User: The target is a DUF3052 domain-containing protein: MTMAYSGTSLAETLGLKPGIRCWFHNMPENVRAAIDPEGLSVEEQPTASDGLQCAHLFVTERDRLAREMAALRPLLATNGFIWVSWPQPGATMTTDLSLDIVRDVVRPAGLLESGLCAVDAEWSALKLVNRKD

The starting minibinder is: RVEAYDAESPDGDTLRIEAVLPDPDSPNLSPYVNGLVRNAETGERSINIADVRPSLTDEEVLAIAEEMVEAYADGAYETPVELFEAYAGR

Backbone model:
Amino acid sequence: MTMAYSGTSLAETLGLKPGIRCWFHNMPENVRAAIDPEGLSVEEQPTASDGLQCAHLFVTERDRLAREMAALRPLLATNGFIWVSWPQPGATMTTDLSLDIVRDVVRPAGLLESGLCAVDAEWSALKLVNRKD
Amino acid sequence: RVEAYDAESPDGDTLRIEAVLPDPDSPNLSPYVNGLVRNAETGERSINIADVRPSLTDEEVLAIAEEMVEAYADGAYETPVELFEAYAGR
Repeated sequence: MTMAYSGTSLAETLGLKPGIRCWFHNMPENVRAAIDPEGLSVEEQPTASDGLQCAHLFVTERDRLAREMAALRPLLATNGFIWVSWPQPGATMTTDLSLDIVRDVVRPAGLLESGLCAVDAEWSALKLVNRKD
Repeated sequence: RVEAYDAESPDGDTLRIEAVLPDPDSPNLSPYVNGLVRNAETGERSINIADVRPSLTDEEVLAIAEEMVEAYADGAYETPVELFEAYAGR
């Protein structure tokens, strides 16, 4: 059974739908269970590759985030998006990330901020979308 | 600190492996190995990542990256995914 998030499923909030080419990195097992990507029939990729429509990375270190964003950026499809998740204030995980720091770190990728949500009590998420220049 | 290695598989696919290590500007960075693979036939690019144990020394992480480069060049694994999965958690 998939857990619903505020009347809209977590998967719907994150923009997941059948057939979307997606890649998840370090996704916590409880988050994965809530999304149920197999039941949703997403096209989950074992690696991030050209034409990626959705990536969701879970990071706790700013330098790691910077490097992963730089690596993912060239692979993102024109209509693709990236969710970046980092620990919420008060989570037990050690982190040097906060919303303002995430915004600073991802700025060089040239993506536009499109959404902000809590994934659960432990993780925040920021949605980044491709520019239409 | 990044140490990069380049390799080519027997099929002509290319791999750039990067060992990412802490340095004085990022002393708490957790080490890992990533790789950009380009398929020789299709040109498709992909990113592979192997997180390693944070307790490893720089020398141990570099040795892992060097072993991965040799394994890739030798064709020891069917796919880059298999290569990186074999080294994840080391």

Where do they meet?

Reply: Every structure and effect described here is predicted, and none comes from measurement. The binder's fourth strand pairs with a target loop through backbone hydrogen bonds, R45 to target D50 and I47 to target A48. Other binder residues meet a charged patch comprising target E61, D63, R64 and R67.

User: What do binder changes S9T and L36F do?

Reply: They are computed to be strongly unfavorable. Neither S9 in strand 1 nor L36 in strand 3 consistently touches the target, yet the variant cannot be placed reliably. The contacts do not explain why.

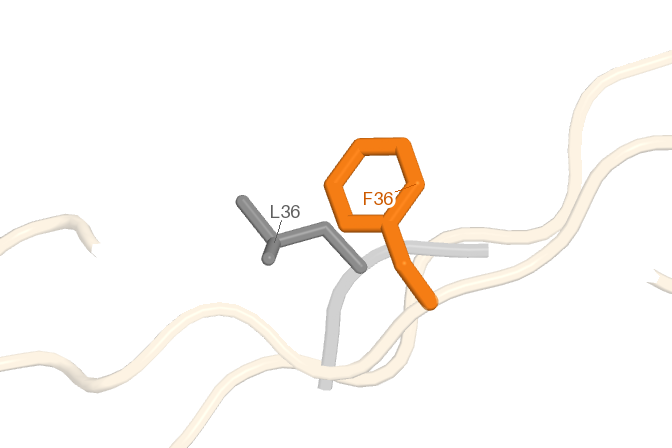
L36F overlaid on the earlier pose, old side chain gray and new orange, with target residues, otherwise blue, too distant to draw. Here and below, any dashes link polar atoms that lie close in one sampled model; the description keeps to bonds found in a majority of the models.

User: And E44M with R45H?

Reply: The predicted effect is negative. In strand 4, M44 rests against target D50, which E44 only grazes, and binder L29 gains contact with target R64. H45 keeps the backbone bonds but loses arginine's salt bridge to target D50 and hydrogen bond to target P74, the likely cost.

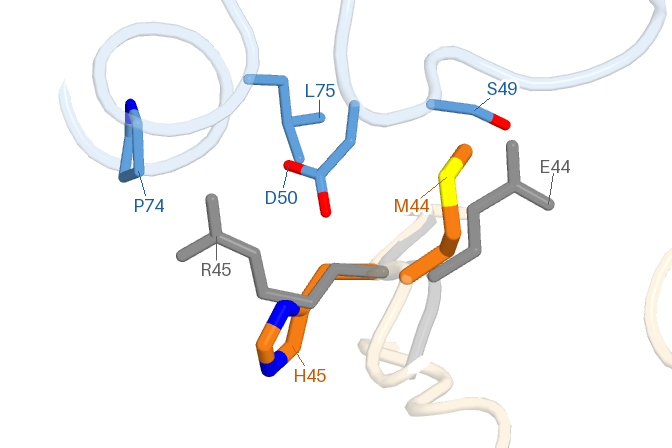
R45H and E44M with target S49, D50, P74 and L75.

User: What about S26R and I49Q?

Reply: This step is predicted to destabilize the complex greatly. Binder loop residue 26 trades a hydrogen bond to target D63 for a salt bridge. In strand 4, residue 49 trades packing against target H25 for hydrogen bonds to H25, R64 and E68. New polar contacts need not repay the cost of shedding water, though neither change is isolated.

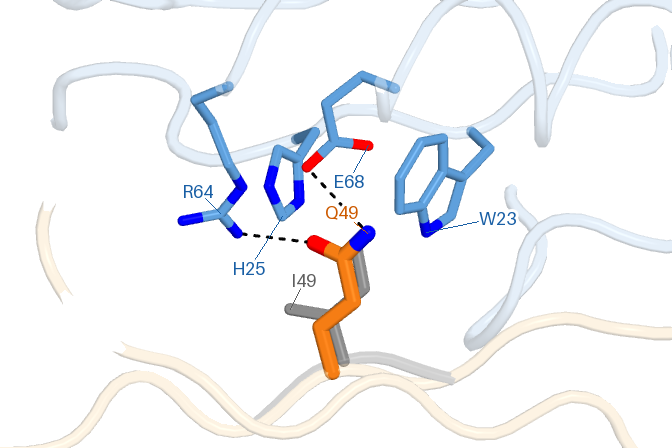
I49Q with target W23, H25, R64 and E68.

User: E44K with S46E?

Reply: They are predicted to be very harmful. In strand 4, K44 gains contact with target D50, while E46 lies against target S49 as serine does. These contacts offer no clear cause.

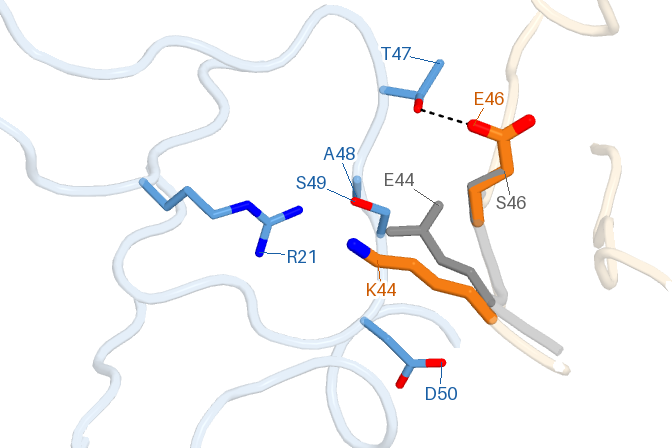
S46E and E44K near target R21, S49 and D50.

User: How do V20A and V81L fare?

Reply: The pair is predicted to be highly deleterious. Alanine in strand 2 loses most of valine's contact with target R67, which binder V2 now touches. L81 in helix 2 still meets target P46 and T47. Lost packing or added bulk could be responsible.

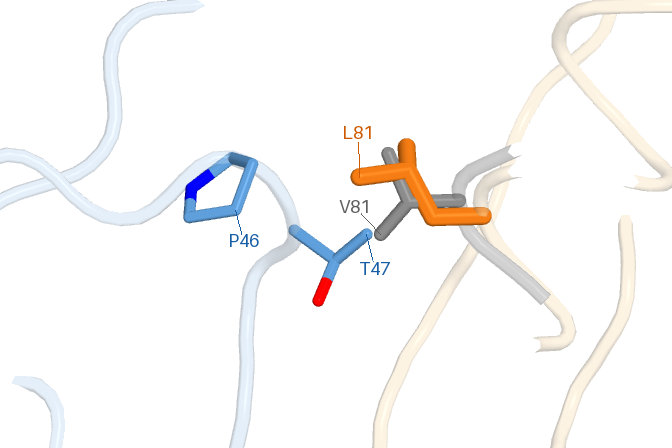
V81L with target P46 and T47.

User: D51L alone?

Reply: It is computed to be very unfavorable. Leucine cannot form the salt bridge from strand 4 to target R64, and no dependable binding arrangement emerges. That charge pair may be an anchor.

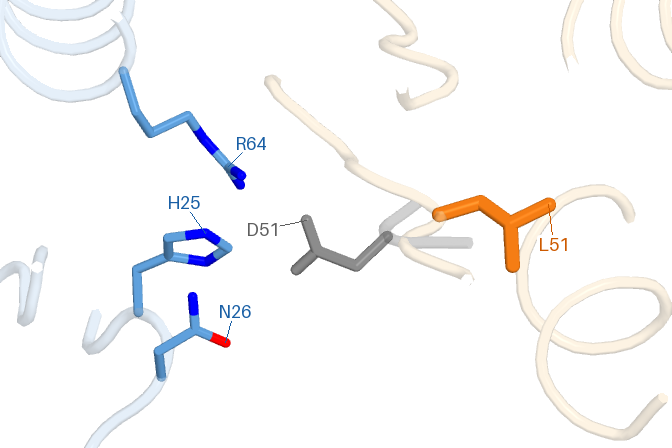
D51L overlaid on the earlier pose, with target H25, N26 and R64.

User: And R45A with D51S?

Reply: The predicted effect is strongly negative. The side chains that form salt bridges to target D50 and R64 both disappear, and the binder's placement becomes uncertain.

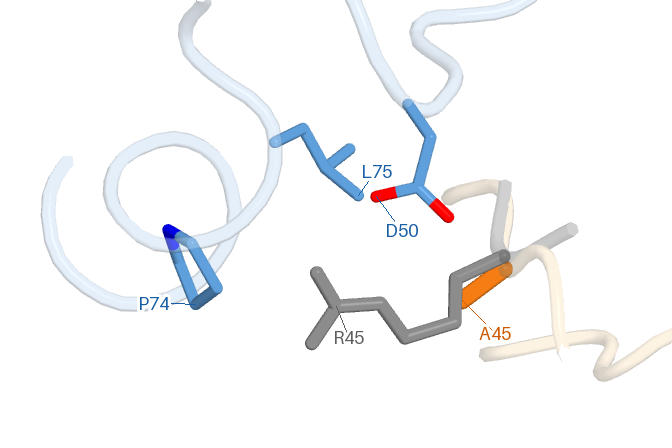
R45A overlaid on the earlier pose, with target D50, P74 and L75.

User: What happens with E18S and I49L?

Reply: They are predicted to be very harmful. Serine in strand 2 gives up glutamate's salt bridge to target R67, while leucine reaches target W23 as well as H25. The lost charge may outweigh the added packing, but the effects cannot be separated.

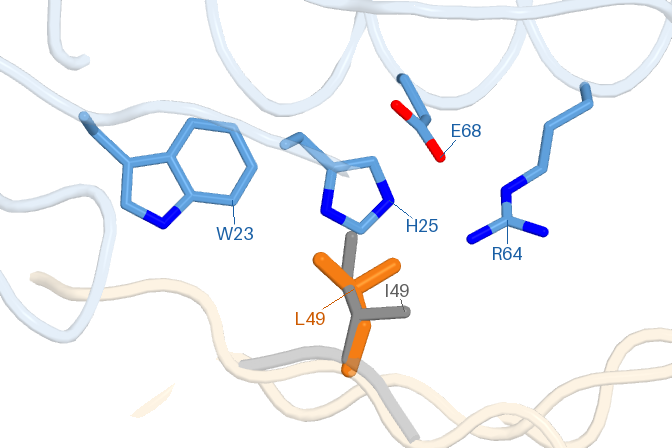
I49L with target W23, H25, R64 and E68.

User: Y32F with D51G?

Reply: These are predicted to destabilize the complex severely. Y32 in strand 3 lies against target R64 and hydrogen-bonds to R67. Phenylalanine lacks its hydroxyl, glycine removes the salt bridge to R64, and the variant has no reliable placement.

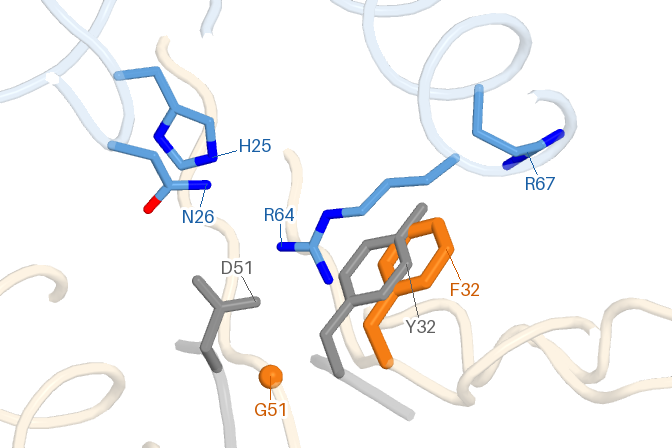
Y32F and D51G with target H25, N26, R64 and R67.

User: What does R45K do?

Reply: It is predicted to be deleterious, so the starting design remains the incumbent. Lysine preserves the charge and backbone bonds, but loses the packing and salt bridge with target D50 and the bond to the backbone of target P74. Arginine's broad guanidinium group probably serves both partners at once.

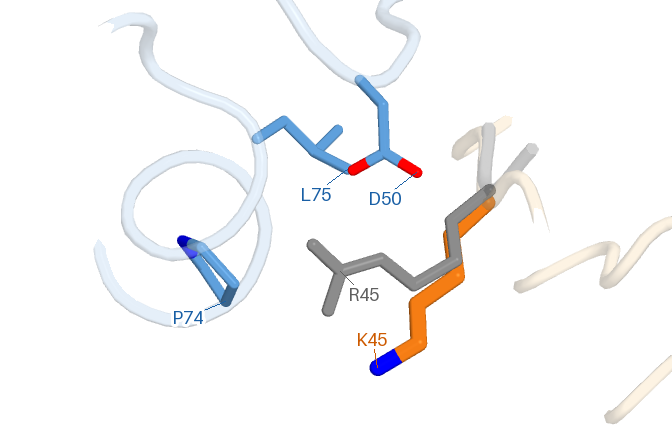
R45K with target D50, P74 and L75.

User: And N34M?

Reply: This change is computed to be favorable and gives a new incumbent. N34 in strand 3 has no lasting target contact, whereas methionine lies across target R67, E68 and A71. Its flexible, nonpolar chain plausibly suits the alanine and the carbon stems of the charged residues on this helix.

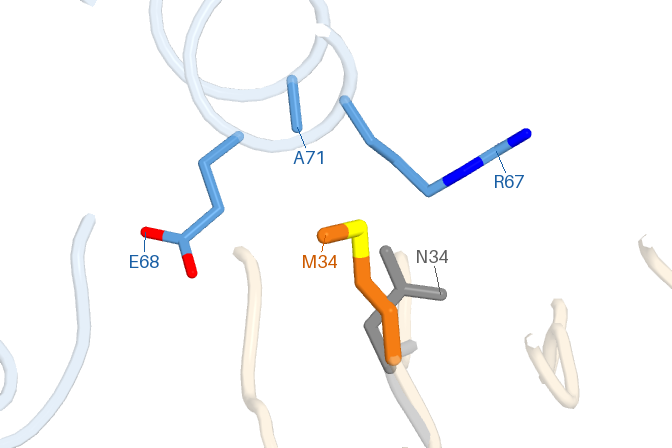
N34M with target R67, E68 and A71.

User: D51V on that incumbent?

Reply: The predicted effect is sharply negative. Valine only brushes target R64, with no salt bridge. Binder S26 and S30 also lose hydrogen bonds to target D63 and E61. New contacts from binder L29 and R45 to target E61 and P74 apparently cannot compensate.

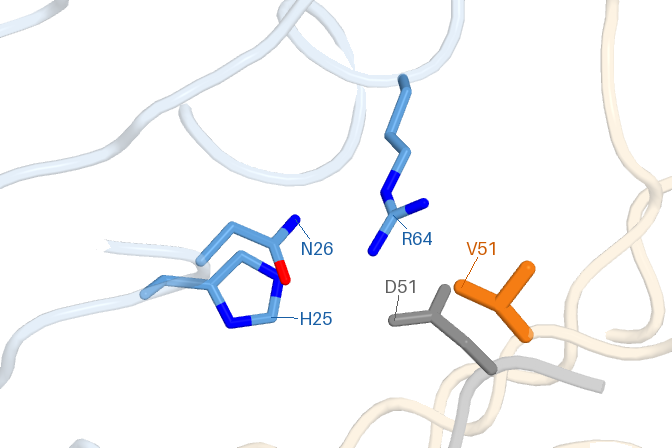
D51V with target H25, N26 and R64.

User: How about L36H and I49H?

Reply: Together they are predicted to be helpful, and both carry forward. Binder residue 36 skims target A71 before and after. H49 keeps the incumbent's contacts with target H25 and E68, adds W23 and hydrogen-bonds to E68, although binder I47 and N48 lose hydrogen bonds to target T47. A ring that both packs and bonds may suit this partly aromatic, partly polar patch, but L36H could contribute too.

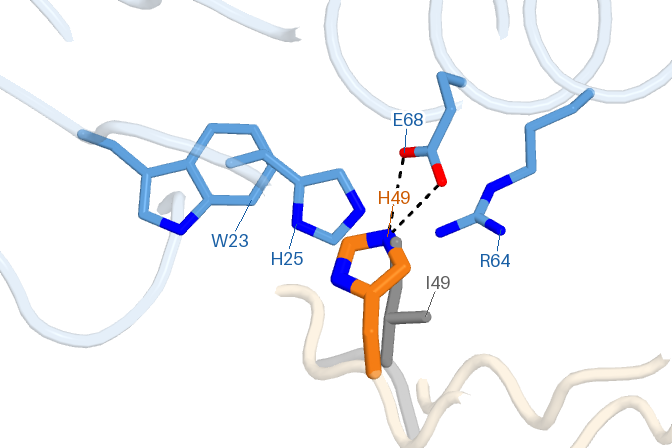
I49H with target W23, H25, R64 and E68.

User: V2T with V20A?

Reply: This step is predicted to stabilize the complex, and both changes join the incumbent. T2 in strand 1 replaces nonpolar contact with target R67 by a hydrogen bond, while A20 stays against that arginine. V20A fares differently here than with V81L, so its partner change or the surrounding design probably matters.

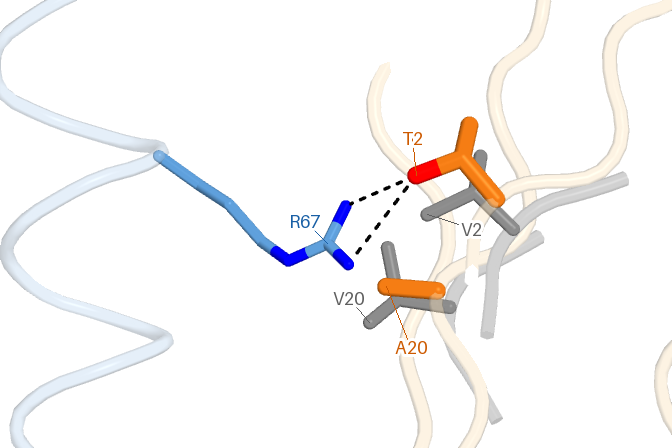
V2T and V20A with target R67.

User: And L29A with I47P?

Reply: They are predicted to be highly deleterious. In the incumbent, loop residue L29 touches target D63 and R64, and I47 nestles among target A48, A71, L72 and L75. The variant's position is unresolved. Alanine shortens the reach and proline lacks the amide hydrogen used in strand pairing, so either could matter.

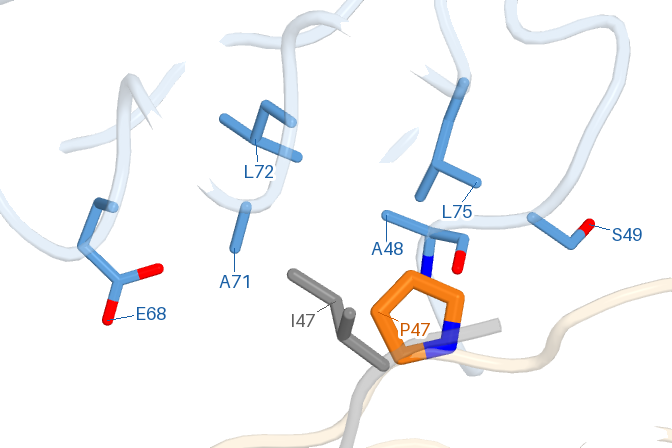
I47P overlaid on the earlier pose, near target A48, A71, L72 and L75.

User: I47Q with V81P?

Reply: This pair is computed to be strongly unfavorable. No trustworthy arrangement results. Glutamine would bring a polar group into the nonpolar target patch that I47 occupies, and proline may disturb binder helix 2 where V81 meets target P46.

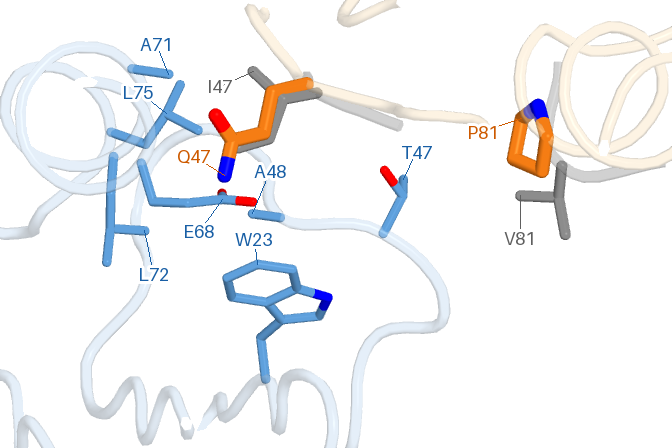
I47Q and V81P near target T47, A48, A71, L72 and L75.

User: What about E44M alone?

Reply: It is predicted to be neutral, and the incumbent stays. A salt bridge to target R21 gives way to contact with target D50, seemingly an even trade. This suggests R45H as the cause of the earlier paired loss, though the background differs.

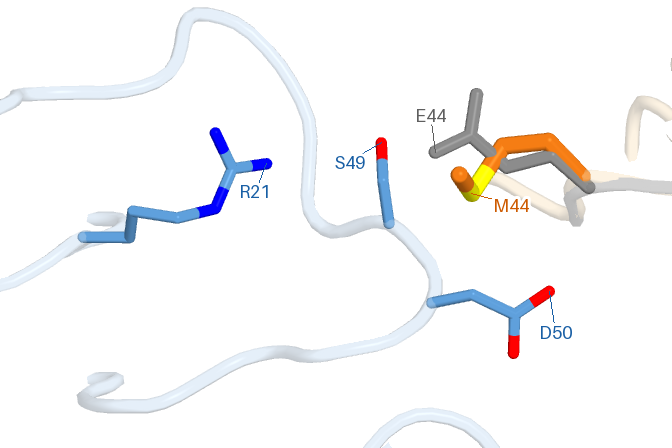
E44M with target R21, S49 and D50.

User: Which design is best overall?

Reply: The incumbent carrying V2T, V20A, N34M, L36H and I49H is computed to be far more favorable than the start, with a confidently predicted interface: RTEAYDAESPDGDTLRIEAALPDPDSPNLSPYVMGHVRNAETGERSINHADVRPSLTDEEVLAIAEEMVEAYADGAYETPVELFEAYAGR

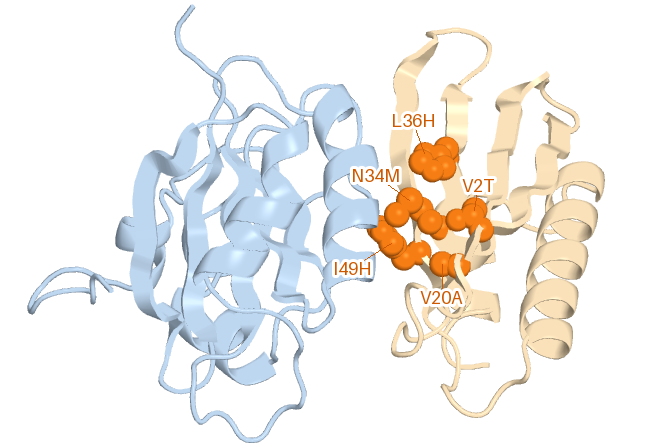
The final complex, target pale blue and binder pale orange, with side chains changed from the start as orange spheres.

User: What does this target want from a binder?

Reply: The predictions favor a strand paired with target A48 and D50. On it, they favor arginine at 45 to reach target D50 and P74, nonpolar isoleucine at 47 against target A71, L72 and L75, and aspartate at 51 facing target R64. Methionine at binder position 34 adds packing on the target helix.

With support only from paired changes, they also favor histidine at binder 49 beside target W23, H25 and E68, and threonine at binder 2 with alanine at 20 around target R67. Binder position 44 accepts glutamate or methionine.

They argue against removing the charge at binder 51 or replacing R45, even with lysine. Proline and glutamine at binder 47 also look best avoided, although each appears only alongside another change.